Minibinder variants against bis(5'-nucleosyl)-tetraphosphatase

The site on bis(5'-nucleosyl)-tetraphosphatase [asymmetrical] poses a problem of mixed chemistry. It presents clustered carboxylates, several lysines, and exposed tyrosine, histidine and proline rings. A binder has to complement both kinds of charge and cover the rings while compensating for the water it displaces.

Target sequence: MVVKAAGLVIYRKLAGKIEFLLLQASYPPHHWTPPKGHVDPGEDEWQAAIRETKEEANITKEQLTIHEDCHETLFYEAKGKPKSVKYWLAKLNNPDDVQLSHEHQNWKWCELEDAIKIADYAEMGSLLRKFSAFLAGF

Starting binder, 71 residues: NLSPEDRAAFAELEDVYDSAMSYLRRTRRNARAGEPRELIEEAIRLFLEEFERVMEEEYEFAQRRARAAQQ

Predicted starting complex, target first:
């Protein structure tokens, strides 16, 4: 059975540039990821992605335009258990500041190549390139 | 640069963290307002503080092992 998580890759358009939101975990080694978390019982991945974004970054669905046709699932394993994280691409319509929960210690708005570098995970880098390509065609 | 064994150990700790936090946050959402919710909020705060402390100590030890292995 796959343990499911979901999240949103949030971007903003500022001064003509596309920047992606990454959050830094408050515990070592302080990984950078988009907002994400486990899918709860009775919830689907879409609901979880929206809920986790509110809980971790204080960004609500009303502030977002979620690209429903732009999504990707990453697969990995922890403790011998298969896991997945499904991400949708979403635009933050009004660029307000992020408000973190104590699970994260920092956030950063990163252009594509910087986001790929600091996420430091090959599958996330590939995902970010795919989402960036979607935006170029949108 | 951590060994493969140390990286796997940290992935396991992160999995435990994610599972525990998911449970606690869900319990908070389902709790009645007032004292029940406040108790769960305090449990979350204490868990985060202890987990962060434990992870910092374990990460420092793993980094020392990685440096020693490169000499």
């Amino acid at each position: 059975m796959v343990v499911k998580a979901a999240g949103l890759v949030i971007y903003r358009k500022l001064a003509g540039k596309i920047e992606f939101l990454l959050l830094q975990a408050s515990y070592p080694p302080h990984h950078w990821t988009p907002p994400k978390g486990h899918v709860d019982p009775g919830e689907d991945e879409w609901q979880a992605a929206i809920r986790e974004t509110k809980e971790e970054a204080n960004i609500t669905k009303e502030q977002l335009t979620i690209h429903e046709d732009c999504h990707e699932t990453l697969f990995y394993e922890a403790k011998g258990k298969p896991k997945s994280v499904k991400y949708w691409l979403a635009k933050l319509n009004n660029p307000d500041d992020v408000q973190l929960s104590h699970e994260h210690q920092n956030w950063k708005w990163c252009e594509l190549e910087d986001a790929i570098k600091i996420a430091d995970y090959a599958e996330m880098g590939s995902l970010l390139r795919k989402f960036s390509a979607f935006l170029a065609g949108f | 640069n951590l060994s493969p064994e140390d990286r796997a150990a940290f992935a396991e700790l992160e999995d435990v963290y994610d599972s525990a936090m998911s449970y606690l946050r869900r319990t908070r959402r389902n709790a009645r307002a007032g004292e029940p919710r406040e108790l769960i909020e305090e449990a979350i705060r204490l868990f985060l503080e202890e987990f962060e402390r434990v992870m910092e100590e374990e990460y420092e030890f793993a980094q020392r092992r990685a440096r020693a292995a490169q000499q």

Every effect described here rests on a model's assessment of a predicted interface, so structures and outcomes alike are computed rather than measured. Each candidate is made from, and compared with, the template, meaning the best design up to that point.

1. Y17->M + D18->A changes two residues of binder helix 1, which lie against target Y27 and H38, respectively. Predicted binding is about the same, and the template stays. M17 still meets Y27, while A18 only grazes H38 and binder R25 stops packing against target E55. Methionine may stand in for the ring, though the two mutations are not tested separately.

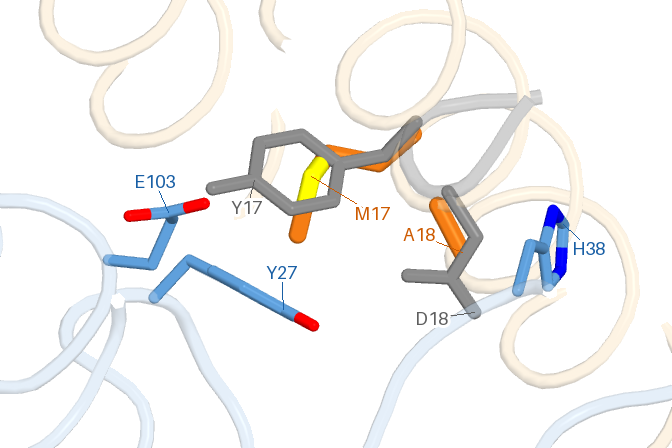
Y17->M + D18->A, with old side chains in gray, new ones in orange, and target Y27, H38 and E103 in blue. Dashes in these pictures mark polar contacts in a single prediction; the text follows the consensus of the predictions, so the two can differ.

2. R29->K replaces a helix 1 arginine that forms salt bridges with target D40 and E55 and rests against the like-charged target R51. Predicted affinity is lower, so R29 stays. The lysine cannot be placed reliably. Since the charge is preserved, the broad guanidinium group probably matters for spanning two carboxylates.

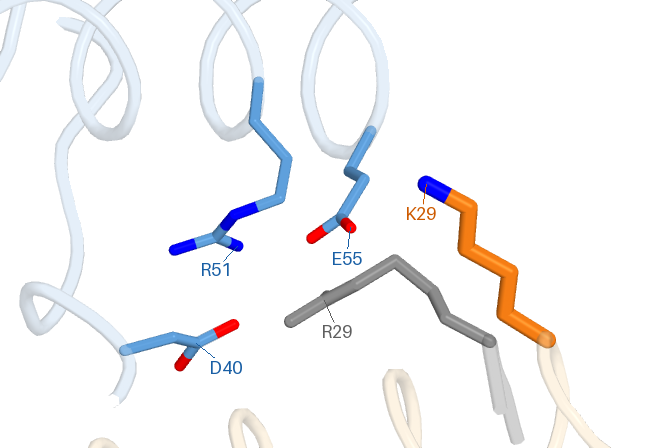
R29->K with target D40, R51 and E55.

3. A43->M enlarges a helix 2 residue that has no consistent contact with the target. Computed binding is essentially unchanged, and the mutation is not kept. The methionine's placement is uncertain, but the result fits a position outside the interface.

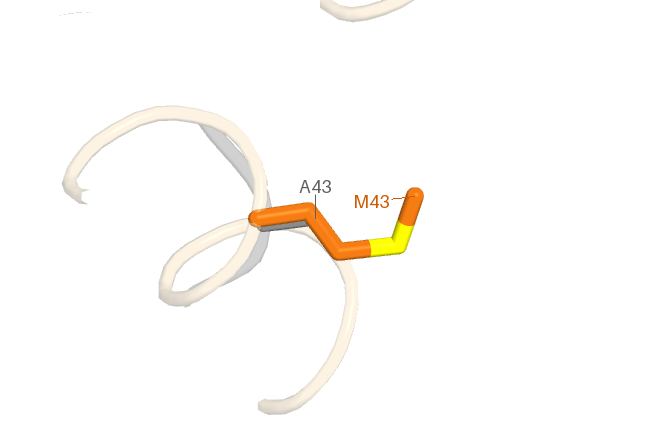
A43->M, with no target residue near enough to draw.

4. E14->G removes a helix 1 side chain that lies against target Y27 and hydrogen bonds to target H31. The candidate outperforms the template in silico and replaces it. G14 hardly reaches Y27, but new hydrogen bonds join binder D18 to target Y27 and binder E56 to target H30. Binder R25, F51 and E52 lose contacts with target E55, Y27 and S26, respectively. Removing bulk may let neighboring residues fit this loop better, outweighing glycine's usual cost in a helix.

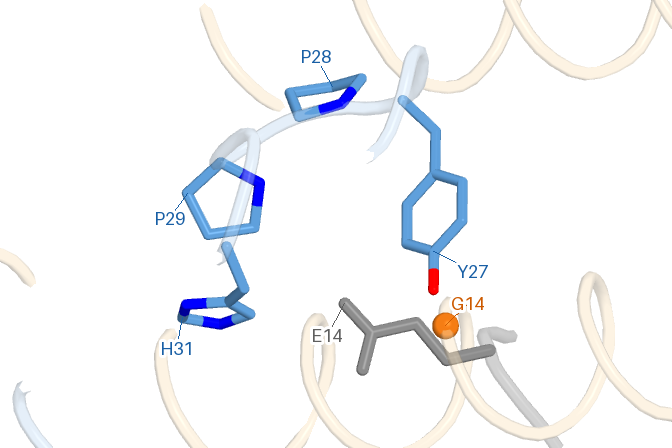
E14->G with target Y27, P28, P29 and H31.

5. S19->A takes the hydroxyl from a helix 1 residue that only brushes target H38 and K83. The calculation has no clear preference, and serine is retained. A19 also brushes H38, suggesting that either small side chain is accommodated in this pose.

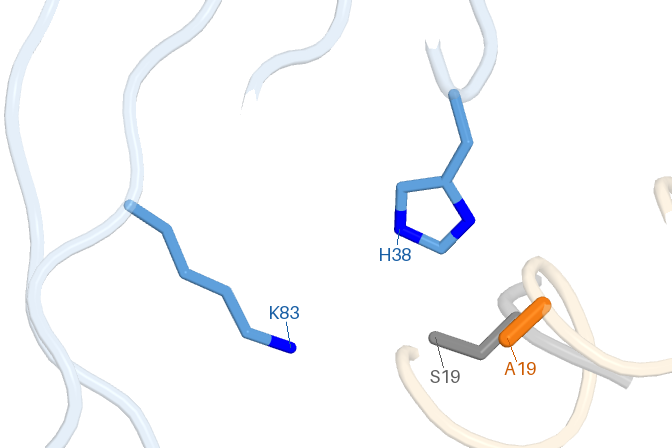
S19->A with target H38 and K83.

6. F10->L swaps a helix 1 ring resting on target P28 for a branched aliphatic group. Predicted binding is weaker, and the template is unchanged. No dependable pose emerges for the leucine. In this template, the flat phenyl ring may cover the proline better.

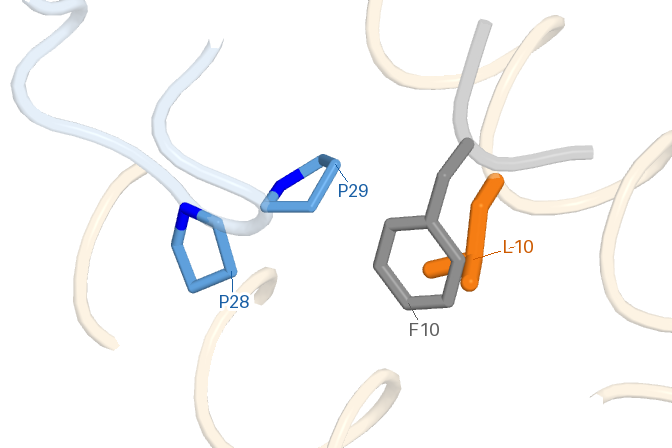
F10->L with target P28 and P29.

7. F10->Y adds a hydroxyl to the same ring on target P28. Computed binding goes down sharply, so the candidate is dropped. The tyrosine's position is unresolved, and contacts do not explain the loss. One possibility is that the hydroxyl lacks room or a hydrogen bond partner.

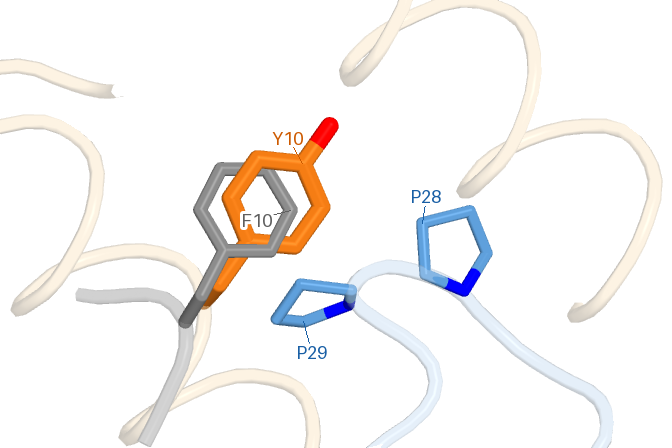
F10->Y with target P28 and P29.

8. R25->Y replaces a helix 1 arginine that lies near target R51 and forms salt bridges with target E52, E55, E56 and E103. The mutation is strongly disfavored by the calculation and is not kept. The tyrosine has no reliable placement, but a neutral ring is probably a poor substitute for a long cation among these carboxylates.

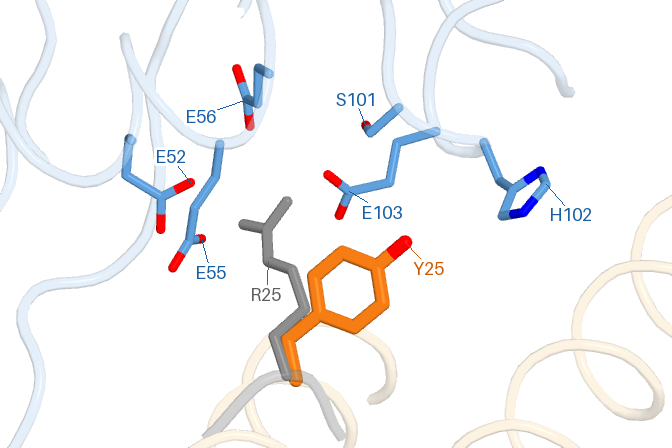
R25->Y with target E52, E55, E56 and E103.

9. N30->F puts an aromatic ring at a helix 1 position with no persistent target contact. Predicted affinity is much higher, and this becomes the template. F30 only skims target D40 and P41, but the binder shifts. Binder R7 now pairs with target D120, binder L13 meets target P28, and binder D15 moves from target A78 to Y76. Binder L48 and M55 leave target H102 and Y27. The gain may owe more to this repositioning than to the ring's own contacts.

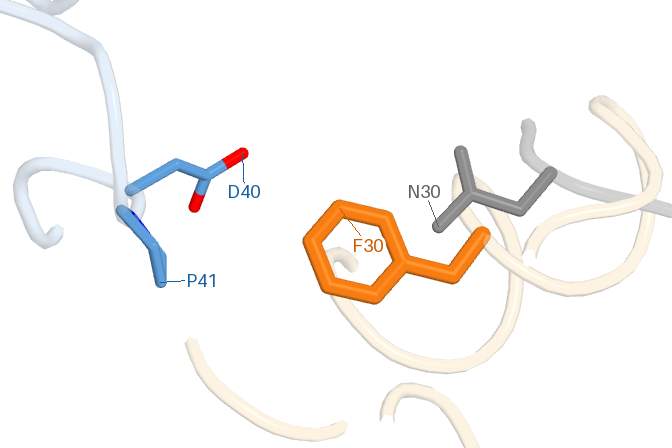
N30->F with target D40 and P41.

10. Y23->K exchanges a helix 1 ring lying against target H38 for a flexible cation. It underperforms in silico by a wide margin, so Y23 stays. K23 finds no lasting partner and the pose shifts. Despite some gains elsewhere, binder R7, L13 and D15 lose interactions with target D120, P28 and Y76. Ring packing on H38 likely helps set the orientation of the helix.

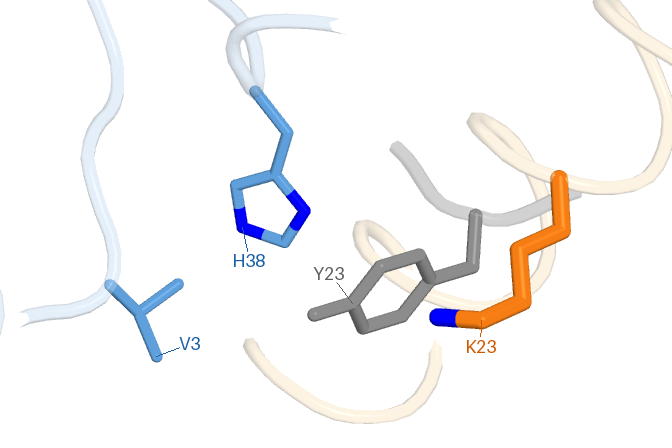
Y23->K with target V3 and H38.

11. L13->M alters a helix 1 residue that covers target P28 and P29. Predicted affinity holds about level, and leucine remains. M13 keeps only P29, while binder E12 gains packing against target A78 and K79 and a hydrogen bond to the K79 backbone. The loss and gains may offset each other.

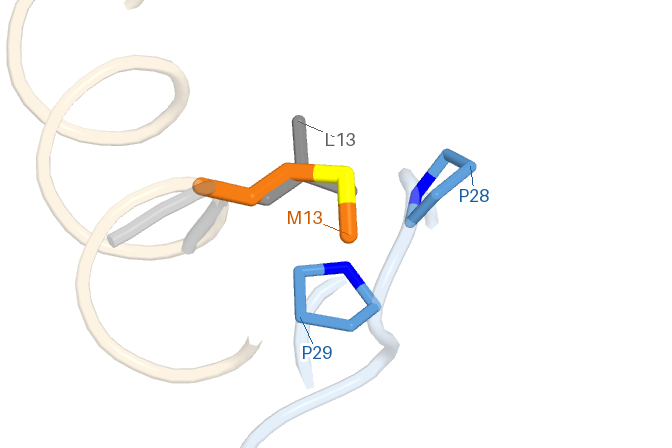
L13->M with target P28 and P29.

12. R7->I places a branched hydrocarbon where helix 1 forms a salt bridge with target D120. Predicted binding is much weaker, and R7 is retained. I7 makes no regular target contact, and the binder moves. Binder E12 and M55 gain packing, but binder F10, L13 and D15 lose interactions with target P29, P28 and Y76. The salt bridge appears to anchor this end of the helix.

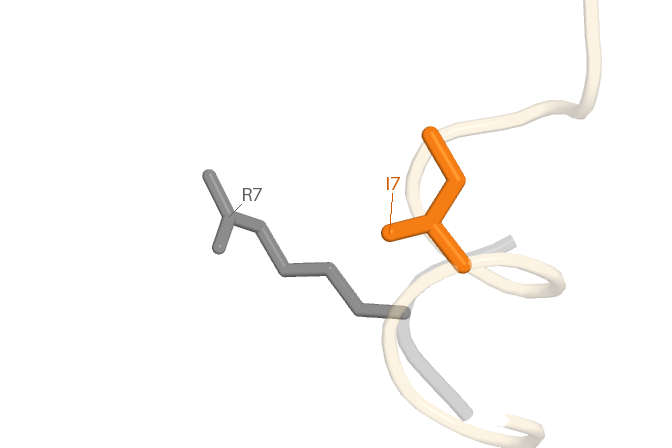
R7->I, with the old binder laid onto the new pose and no target residue near enough to draw.

13. E57->M removes the charge from a helix 2 residue paired with target K79. Computed binding goes up, and the mutation is carried forward. M57 lies against K79, while binder E12 gains packing against target A78 and K79 and a hydrogen bond to the K79 backbone. Methionine plausibly suits the hydrocarbon stem of the lysine. The same E12 contacts appear in candidate 11 without a net gain, so they may not suffice alone.

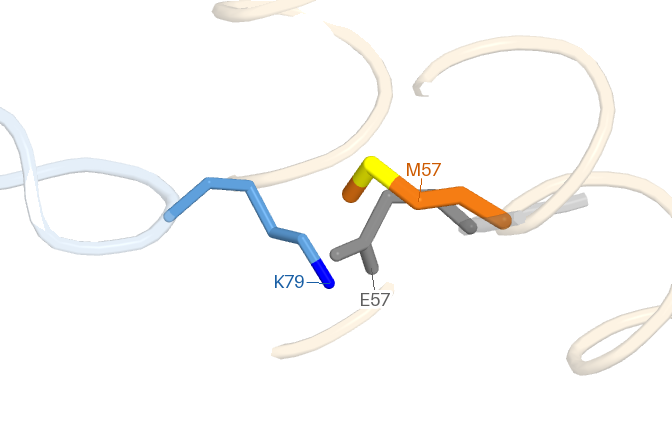
E57->M with target K79.

14. F10->L + R53->N changes the helix 1 ring, now resting on target P29, and a helix 2 arginine pressed against the like-charged target K81. The pair is favored by the calculation, and both mutations enter the template. L10 keeps P29, N53 meets target K79, and binder E49 gains a salt bridge with K81. Binder E12, L13 and D15 lose packing against target K79, P28 and A78. Relief of charge repulsion is a likely contributor. However, F10->L is tested alone only in an earlier pose, so neither mutation can take the credit.

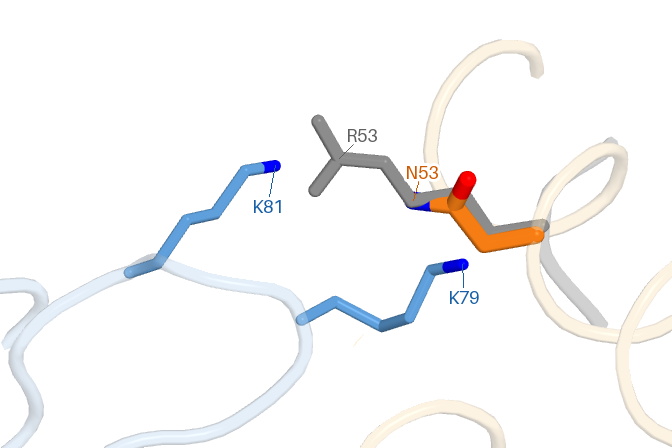
R53->N with target K79 and K81.

15. D18->T replaces a helix 1 carboxylate that hydrogen bonds to target Y27 and H31 and forms a salt bridge with target K36. Predicted affinity is far lower, so D18 stays. T18 scarcely reaches H31. Also lost are the hydrogen bond from the binder's G14 backbone to H31 and the contacts of binder R7 and L13 with target D120 and P29. Aspartate seems to organize a polar network here. That network is absent from the starting pose, which may explain why candidate 1 tolerates alanine.

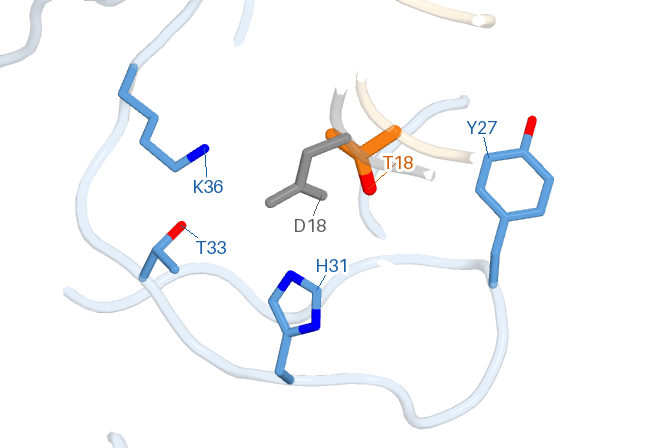
D18->T with target Y27, H31, T33 and K36.

16. S19->L enlarges the helix 1 serine, which now hydrogen bonds to target H38. The candidate underperforms in silico and is set aside. L19 lies against target V3 and H38, and binder S22 gains a hydrogen bond to H38, but binder Y23 loses its contact with that ring. Given the earlier tolerance for alanine, crowding may matter more than the missing hydroxyl.

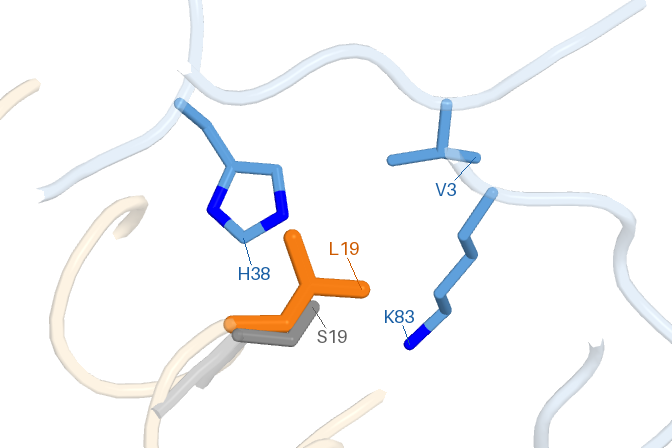
S19->L with target V3, H38 and K83.

The best design overall is candidate 14, carrying F10->L + E14->G + N30->F + R53->N + E57->M. Its predicted binding is much stronger than that of the starting binder, and its interface is modelled with confidence.

Final sequence: NLSPEDRAALAELGDVYDSAMSYLRRTRRFARAGEPRELIEEAIRLFLEEFENVMEMEYEFAQRRARAAQQ

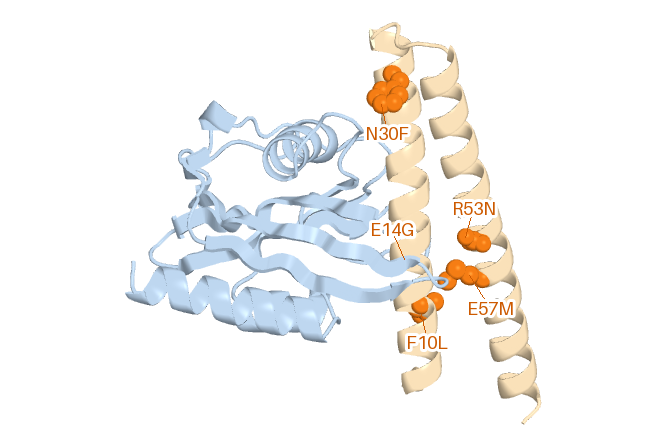
The final complex, with the target in pale blue, the binder in pale orange, and side chains that differ from the start as orange spheres.

The predictions favor a binder whose first helix carries most of the interface. Binder R25 and R29 together engage target D40, E52, E55, E56 and E103, while binder R7 reaches target D120. Aspartate at binder position 18 links target Y27, H31 and K36. Aromatic rings are favored at binder position 23, against target H38, and at position 30, beside target D40 and P41. Small residues suit binder positions 14 and 19, and nonpolar ones at 10 and 13 cover target P29. On helix 2, the best design sets neutral N53 and M57 against target K79, with acidic E49, E50 and E56 pairing with the target's lysines.

The calculations argue against replacing the arginines at binder positions 7, 25 and 29, even with lysine at 29. They also disfavor tyrosine at 10, threonine at 18, a bulky leucine at 19 and lysine at 23.